# Redesigning a three-helix minibinder for a Bacteroidales mobilization protein

The surface this binder covers is mostly helical and rich in greasy and aromatic side chains, with charged residues, most of them basic, set among them. It belongs to a mobilization protein from Bacteroidales, and the sequence used may be only one domain of it. A partner for such a surface has to offer hydrophobic packing while putting suitable charges where the target is charged.

The binder is a 76-residue minibinder with three helices. Every structure and every verdict on binding below was computed; nothing was tested in the laboratory.

Target sequence: MQQRISALESQNEELVRQIETMEWTHREERTKFNEYMDKIQRYFPYVDKLLPLIDFCRNTLKFSERVVQELCKLKKVRLKGDFYSPEFNRKFRDESAAFSFEEDKNRKGHYHICMNDIPLVQWFRQKANEWRNCLGITPTKQDKRLKI

Starting binder: NKSFSESSYISEFIRLLADLLLALLETKMSKGDDKDAEKYVEIIIKIREKAKKNPDQPYEFMDELIDILEKIFEKQ

Here is the predicted structure of the unmutated complex.
């Protein structure tokens, strides 16, 4: 029993040392990253504003590297497919969606993803409202009218 | 941040930087004065693929990308 307690204490001490080493490495890498970002921003002052959008395109919308490269040129890219909305946890279909990164008119230097010339969040919300209205009209009204 | 690997995050940033540099170089190539641009495109593609394959060692490629970036913009 005492030997088991001592072994657990030794394991805990080793885990603490490992965590502290990982935390030190993390701070050092973040410092290097910030130094590189400062150098890059001299030539690409908008790059830090595009990183979250590119991450969303790759990891949430699952865009190919070719599509991401074209969006980084600040050009429109037309895609056909189903596009995932995290807000509604569902995909919405569009047969010819035009995607772009656009600068916010009210916040200079801030960018957002546009789909069909409106912010992507707004496009998803419009489609979600259309879907709710369709469900509310079709099944409930039809059934009640036949019974009455 | 702990659910997101630091090496993976930095690897994603290197791929983003590579994609941005490739986009700029493609614009230079389409204007027809692009001999140096083709050389840099090959190097950037290799670095992007190495960063994708080696997410645990991201910084060995960053100095090379920064050097290319500085050479591209010295000519403007």
């Amino acid at each position: 029993m005492q030997q088991r307690i001592s072994a657990l204490e030794s394991q805990n001490e080793e885990l603490v040392r490992q965590i502290e080493t990982m935390e030190w490495t993390h701070r050092e890498e973040r410092t290097k990253f910030n130094e590189y970002m400062d150098k890059i921003q001299r030539y690409f002052p908008y790059v830090d504003k595009l990183l979250p959008l590119i991450d969303f395109c790759r990891n949430t919308l699952k865009f190919s590297e070719r599509v991401v490269q074209e969006l980084c040129k600040l050009k429109k890219v037309r895609l056909k497919g189903d596009f995932y909305s995290p807000e509604f946890n569902r995909k919405f279909r569009d047969e010819s969606a035009a995607f772009s990164f656009e600068e916010d008119k009210n916040r200079k230097g801030h960018y957002h993803i546009c789909m069909n010339d409106i912010p992507l969040v707004q496009w998803f919300r419009q489609k979600a409202n259309e879907w709710r209205n369709c469900l509310g009209i079709t099944p409930t009204k039809q059934d009640k009218r036949l019974k009455i | 941040n702990k659910s997101f690997s630091e090496s993976s995050y930095i690897s994603e940033f290197i791929r983003l930087l590579a994609d941005l540099l490739l986009a700029l170089l493609e614009t230079k190539m389409s204007k027809g004065d692009d001999k140096d641009a083709e050389k840099y495109v090959e190097i950037i593609i290799k670095i992007r693929e190495k960063a994708k394959k080696n997410p645990d060692q991201p910084y060995e490629f960053m100095d090379e990308l920064i050097d290319i970036l500085e050479k591209i913009f010295e000519k403007q």

Each variant was compared with the best design so far, and its mutations were kept only if it took that place.

## Tyr9Phe/Arg15Gln/Met62Tyr/Asp63Ile

This variant changed Tyr9 and Arg15 in helix 1 and Met62 and Asp63 in helix 3. Together the mutations were predicted to be damaging. Neither the starting design nor the variant could be placed reliably on the target, so there were no contacts to compare and no way to tell which mutation mattered. The starting design stayed in place.

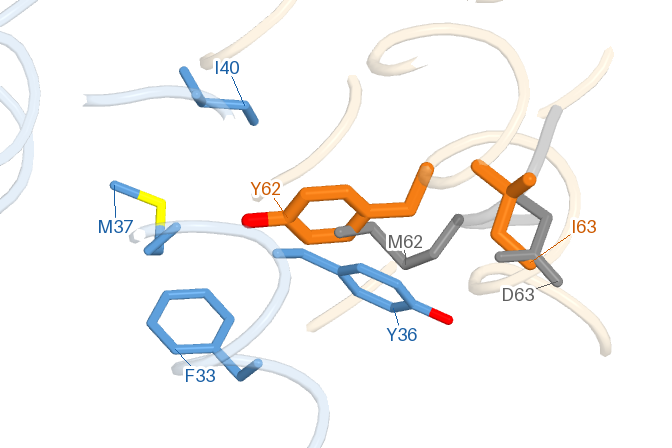
Binder mutations Met62Tyr and Asp63Ile near target Phe33, Tyr36, Met37 and Ile40, with old side chains gray, new ones orange and target residues blue. Throughout, dashed lines are the polar contacts of just the one model drawn; some don't hold up in repeat predictions, and the text doesn't count them.

## Ala23Gly/Leu24Ala

Both mutations shrank neighboring side chains in helix 1. The pair was predicted to be highly advantageous, and it became the best design so far. The binder now had a confident modelled pose, in which Gly23 lightly touched the target's Lys73 and Lys75 while Ala24 had no lasting contact. Less bulk here may have let the helix settle against the target, though the two mutations were not separated.

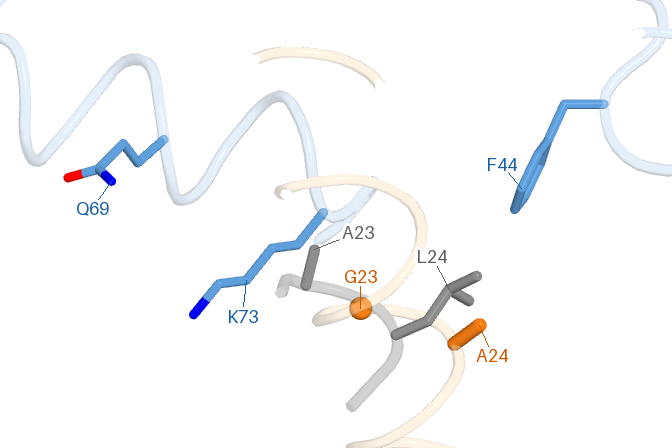
Binder mutations Ala23Gly and Leu24Ala beside target Phe44, Gln69 and Lys73.

## Tyr9Trp/Arg48Tyr

One mutation enlarged an aromatic residue in helix 1; the other replaced a basic residue in helix 2. Predicted affinity fell. Tyr9 had packed against the target's Phe33 and Leu51, whereas Trp9 lay against Glu29, Lys32, Phe33 and Tyr36. Arg48 gave up its salt bridge with Glu65, and Tyr48 hydrogen-bonded to Gln69 instead. Elsewhere, binder Leu17 and Leu21 lost Phe44. The larger Trp9 may have disturbed the packing, but the lost charge pair is an equally possible cause. The earlier design was kept.

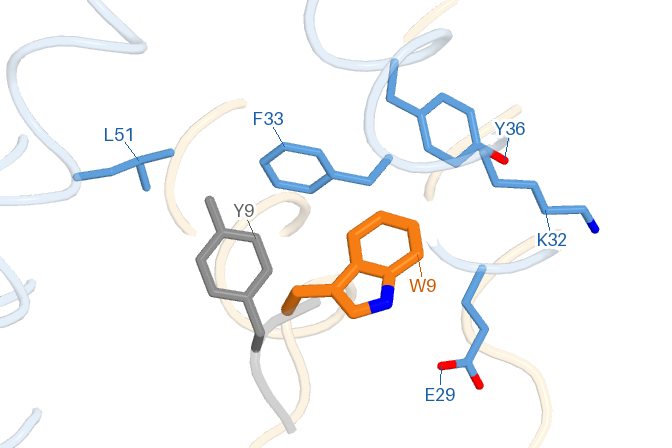
Binder mutation Tyr9Trp near target Glu29, Lys32, Phe33, Tyr36 and Leu51.

## Leu20Phe

This single mutation put an aromatic ring in the middle of helix 1. It was predicted to be severely damaging, and the variant was dropped. Leu20 had packed against the target's Phe44, Val47 and Leu74; with Phe20, no reliable pose remained. Since both side chains are hydrophobic, the likelier problem is size: the ring may be too bulky for this spot.

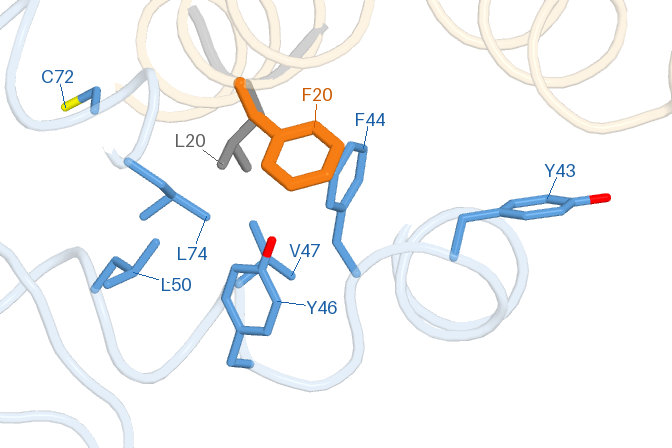
Binder mutation Leu20Phe, with the variant laid onto the earlier design's pose, near target Tyr43, Phe44, Tyr46, Val47, Leu50, Cys72 and Leu74.

## Leu17Ile

Here one hydrophobic residue in helix 1 replaced another of the same size but different shape. The mutation was predicted to be tolerated, with affinity essentially unchanged, so the best design so far stood. Leu17 had touched the target's Ile40 and Phe44, and Ile17 kept only Ile40. Binder Tyr59 picked up packing on Phe33. The preserved hydrophobic character probably explains why so little changed.

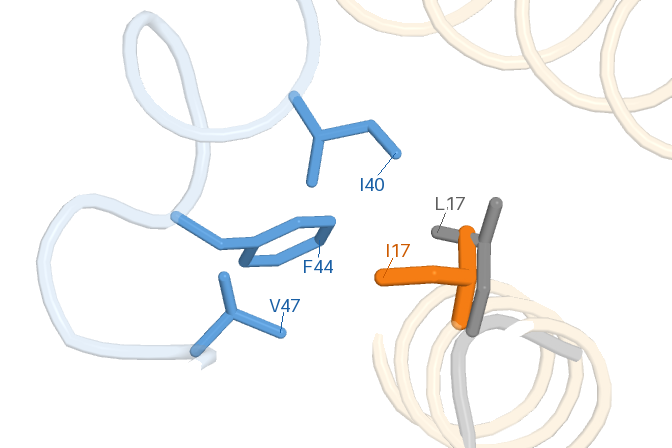
Binder mutation Leu17Ile near target Ile40, Phe44 and Val47.

## Leu69Met

This mutation exchanged a branched hydrophobic side chain in helix 3 for a more flexible one. It was predicted to be advantageous, and Met69 was carried forward. Both residues packed against the target's Ile40, Tyr43 and Phe44, so the local contacts hardly explain the gain. Elsewhere, binder Asp19 gained a hydrogen bond to Gln69 of the target, while Arg48 lost its salt bridge with Glu65. Met's flexibility may suit this aromatic patch.

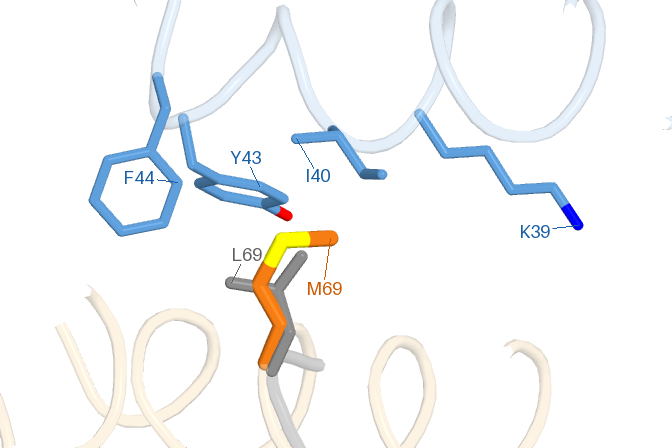
Binder mutation Leu69Met near target Lys39, Ile40, Tyr43 and Phe44.

## Glu26Lys/Arg48Met

The first mutation reversed a charge in helix 1; the second removed one in helix 2. Predicted affinity fell sharply, and the best design so far was unchanged. Glu26 had formed a salt bridge with the target's Lys73, and Arg48 had packed on Gln69. The variant had no dependable pose. Lys26 would face Lys73 with like charge, a plausible reason for the loss, although Met48 may have contributed.

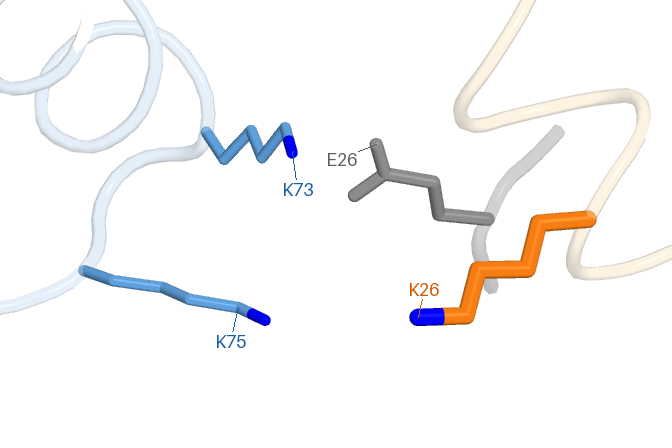
Binder mutation Glu26Lys near target Lys73 and Lys75.

## Glu26Ser/Thr27Asp

Helix 1 lost an acid at position 26 and gained one next door. The pair was predicted to be strongly damaging and was not kept. Ser26 only grazed the target's Lys73, without the salt bridge Glu26 had made, and Asp27 lost Thr27's hydrogen bond to Lys75. Binder Leu16 also lost Leu50 and Cys72. The missing charge pair with Lys73 may be part of the reason, but this variant alone cannot divide the blame.

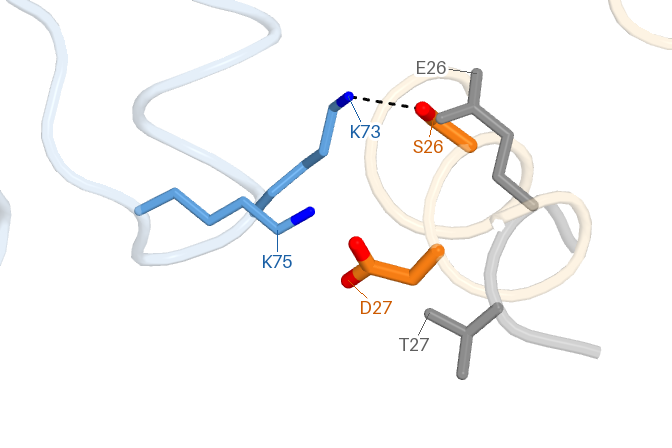
Binder mutations Glu26Ser and Thr27Asp near target Lys73 and Lys75.

## Phe13Lys/Asp19Ile

In helix 1, a charged residue replaced an aromatic one and a hydrophobic residue replaced an acid. Predicted affinity stayed about level, so the earlier design remained. The modelled pose shifted, however. Phe13 had packed on the target's Phe33, Met37, Ile40 and Val47, and Lys13 kept only Phe33. Asp19 lost its hydrogen bond to Gln69, while Ile19 packed on Arg58, Glu65, Val68 and Gln69. These new hydrophobic contacts may have offset the losses, but only in the moved pose.

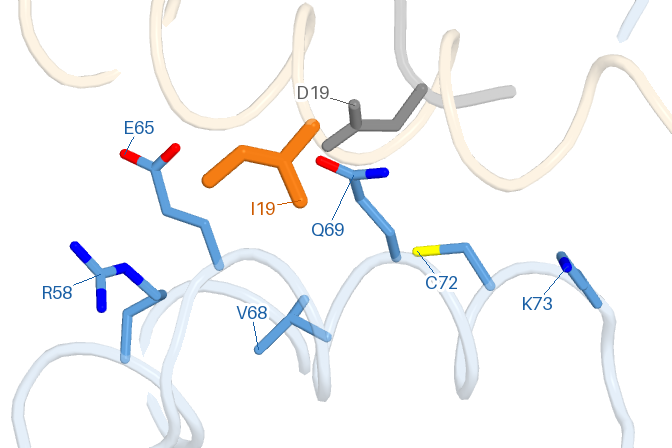
Binder mutation Asp19Ile near target Arg58, Glu65, Val68, Gln69, Cys72 and Lys73.

## Phe13Asn/Leu17Gln/Leu21Ala/Leu22Ile

Four hydrophobic positions in helix 1 changed at once, two of them to polar residues. The combination was predicted to be severely damaging, and it was discarded. Phe13 had covered Phe33, Met37, Ile40 and Val47 of the target; Leu17 had touched Ile40 and Phe44, Leu21 Phe44, and Leu22 Lys73. No trustworthy pose survived. Polar and smaller side chains probably weakened the hydrophobic packing, though no single mutation can be singled out.

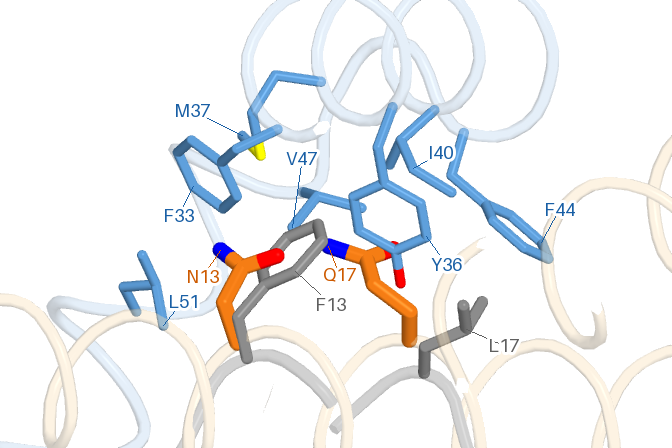
Binder mutations Phe13Asn and Leu17Gln near target Phe33, Tyr36, Met37, Ile40, Phe44, Val47 and Leu51.

## Tyr9Gln/Tyr59Phe

This variant replaced a tyrosine in helix 1 with a polar residue and one in helix 3 with phenylalanine. The pair was predicted to be tolerated, leaving the best design so far as it was. Gln9 lost Tyr9's packing on the target's Phe33 and Leu51. Tyr59 had hydrogen-bonded to the backbone of Glu29 and packed on Glu29, Lys32, Phe33 and Tyr36; Phe59 kept Lys32 and Tyr36, and its backbone hydrogen-bonded to Tyr36. The aromatic ring retained at position 59 may have helped limit the cost.

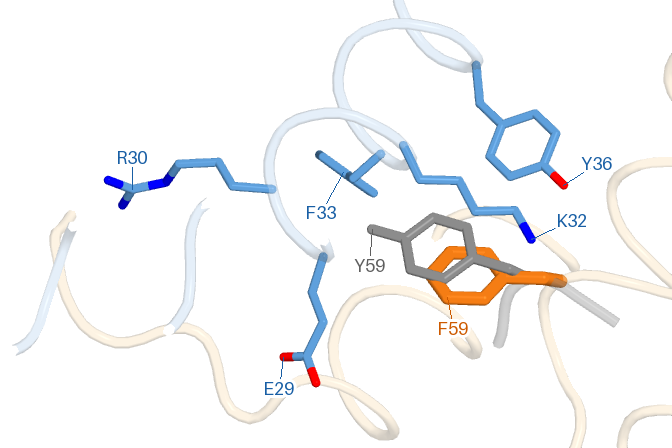
Binder mutation Tyr59Phe near target Glu29, Arg30, Lys32, Phe33 and Tyr36.

## Tyr9Lys/Leu17Gln/Asp19Ala/Tyr59Glu

Three changes in helix 1 were joined by an acid in helix 3. Predicted affinity was far lower, and none of the mutations was kept. The starting point for this comparison had Tyr9 on the target's Phe33 and Leu51, Leu17 on Ile40 and Phe44, Asp19 bonded to Gln69, and Tyr59 against Phe33 and Tyr36. The variant had no reliable pose. Placing charged or polar groups against hydrophobic residues is a likely problem, but the four effects cannot be separated.

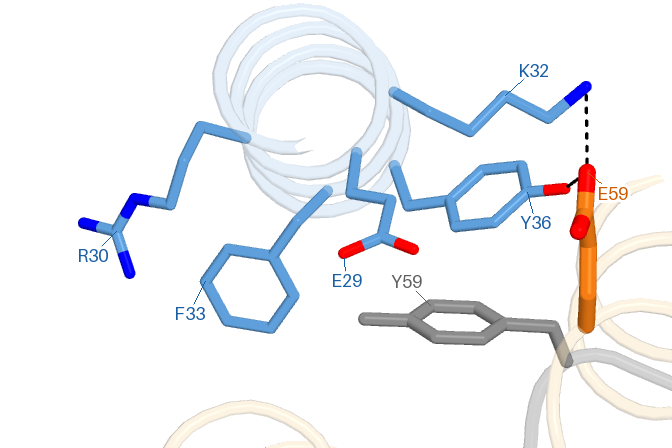
Binder mutation Tyr59Glu near target Glu29, Arg30, Lys32, Phe33 and Tyr36.

## Tyr9Trp/Ile10Val

Neighboring residues in helix 1 changed, one growing and the other shrinking. The pair was predicted to be damaging, so the previous best held. Trp9 kept the target's Phe33 but exchanged Leu51 for Lys32 and Tyr36. Val10 lost Ile10's packing on Phe33, and binder Phe13 lost Ile40 and Val47. The shorter Val10 may not reach Phe33, while the larger Trp9 may have displaced its neighbors.

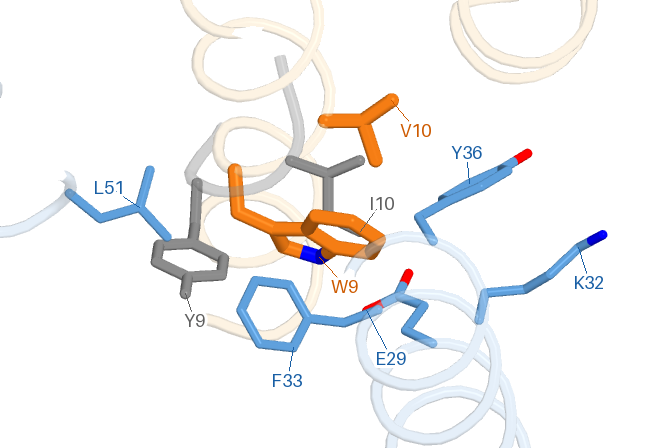
Binder mutations Tyr9Trp and Ile10Val near target Glu29, Lys32, Phe33, Tyr36 and Leu51.

## Arg48Ser/Tyr59Glu

A short polar residue replaced an arginine in helix 2, and an acid replaced a tyrosine in helix 3. The variant carried a large predicted loss and was set aside. Ser48 no longer reached the target's Gln69. Glu59 kept only Lys32, losing Glu29, Phe33 and Tyr36. Although an acid suits Lys32, it is a poor match for the aromatic neighbors, which may account for some of the damage.

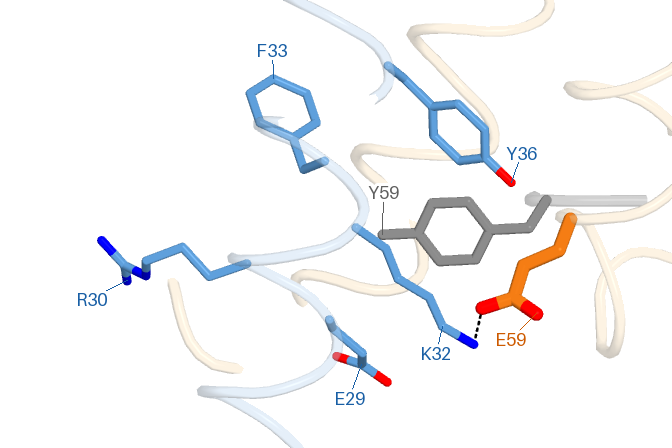
Binder mutation Tyr59Glu, seen with Arg48Ser also present, near target Glu29, Arg30, Lys32, Phe33 and Tyr36.

## Gly23Asp

This single mutation added an acidic side chain to helix 1 near two target lysines. It was predicted to be highly damaging, and Gly23 was retained. Asp23 still lightly touched Lys73 but lost Lys75, and binder Leu16 lost Val47, Leu50 and Leu51. Opposite charge should favor Lys73, so charge does not explain the result; the added bulk may.

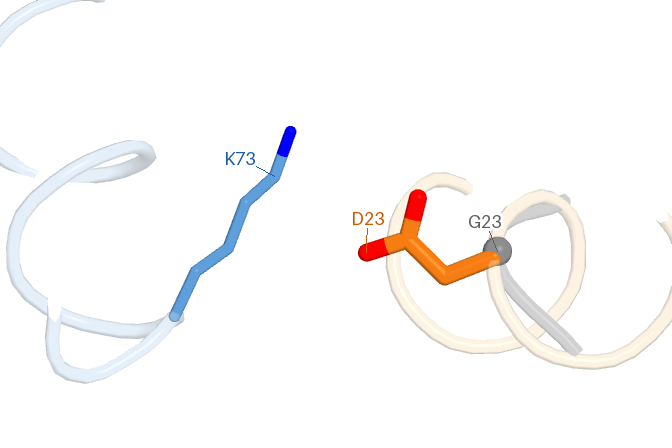
Binder mutation Gly23Asp near target Lys73, with the old binder laid onto the new pose.

## Ile66Val

This mutation trimmed a hydrophobic side chain in helix 3. It was predicted to be tolerated, neither gaining nor losing appreciably, and Ile66 stayed. Val66 still packed on the target's Lys39 and Ile40 but no longer on Tyr36. The two residues are similar enough in character that this small loss of contact probably mattered little.

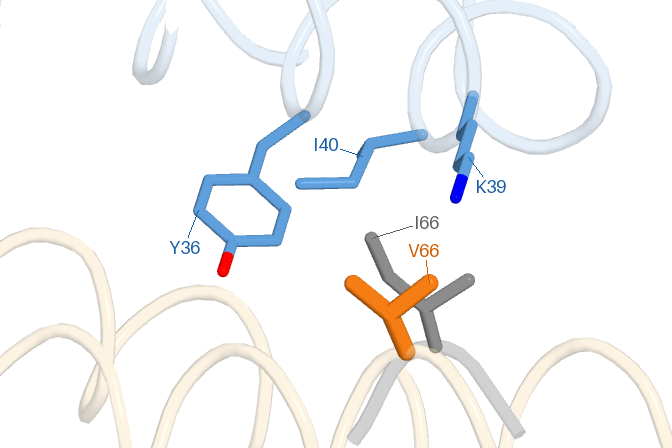
Binder mutation Ile66Val near target Tyr36, Lys39 and Ile40.

## Ile10Phe/Asp63Leu

Helix 1 gained an aromatic ring, and helix 3 exchanged an acid for a hydrophobic residue. Predicted affinity was essentially unchanged, so neither mutation was carried forward. Phe10 packed on the target's Phe33, as Ile10 had. Leu63 lost Asp63's hydrogen bond to Tyr36 but still packed against it. Continued hydrophobic contact at both positions may explain the neutral result.

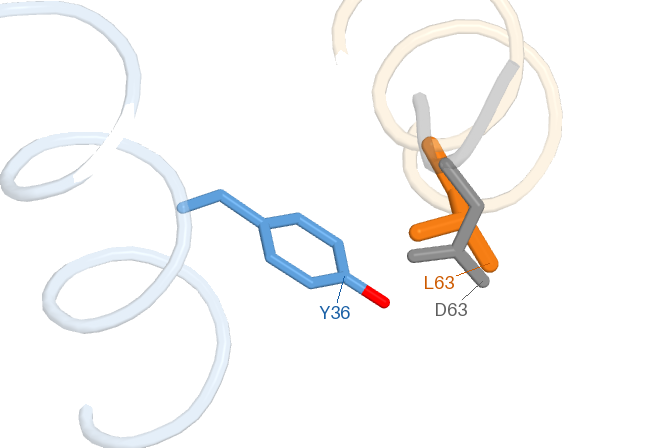
Binder mutation Asp63Leu near target Tyr36.

## Thr27Asp/Lys28Arg/Asn54His/Tyr59Met

Two mutations fell in helix 1, one in a loop and one in helix 3. Together they were predicted to be advantageous, and the variant became the best design so far. Asp27 lost Thr27's hydrogen bond to the target's Lys75, while positions 28 and 54 had no steady contact before or after. Met59 packed only on Tyr36, with its backbone hydrogen-bonded there, and Met69 gained Lys39. These contacts do not explain the gain, which belongs to the four mutations jointly.

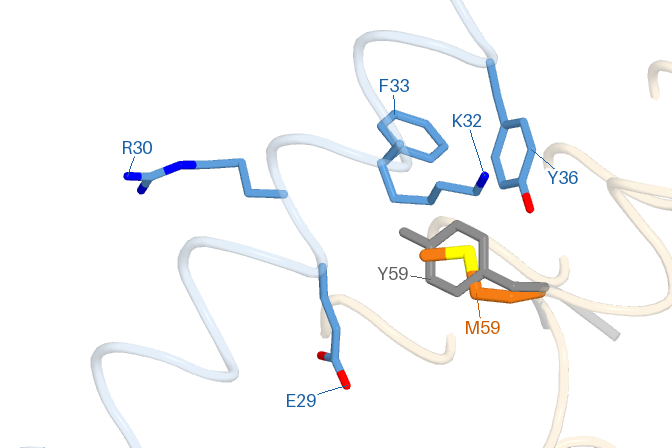
Binder mutation Tyr59Met near target Glu29, Arg30, Lys32, Phe33 and Tyr36.

## The final design

That last variant was the best overall, with predicted affinity far higher than the starting design's and a confident modelled interface.

Final binder: NKSFSESSYISEFIRLLADLLLGALEDRMSKGDDKDAEKYVEIIIKIREKAKKHPDQPMEFMDELIDIMEKIFEKQ

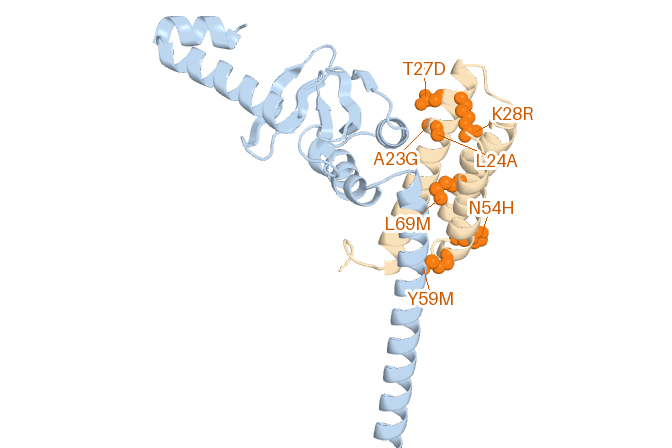
The whole final complex, with the target pale blue, the binder pale orange, and side chains that differ from the starting design shown as orange spheres.

## What this target wants from a binder

The predictions favor a hydrophobic face on helix 1. Phe13, Leu16, Leu17, Leu20 and Leu21 cover target residues from Phe33 to Leu74. Position 20 favors leucine over the bulkier phenylalanine, while position 17 accepts isoleucine; glutamine there appeared only in heavily damaged combinations. Lys13 was tolerated only alongside Ile19, in a shifted pose.

Position 23 favors a very small residue: glycine arrived in an advantageous pair, and aspartate alone was damaging. Position 26 favors an acid facing Lys73. Both replacements came with other mutations, but Asp27, present in one of those failures, later featured in an advantageous combination, which directs more suspicion to the loss of Glu26.

On helix 3, methionine is favored at position 69, and isoleucine or valine serves at 66. Position 59 seems to want an uncharged side chain, since tyrosine, phenylalanine and methionine all appeared in viable designs, while glutamate appeared in two damaging combinations.

Tryptophan at position 9 is best avoided, having accompanied a predicted loss twice, though never alone. Tyr9 itself may not be essential, as glutamine was tolerated alongside Phe59. Arg48, which touches Gln69, is a cautious choice to keep: every variant that replaced it did worse, but always with a second mutation.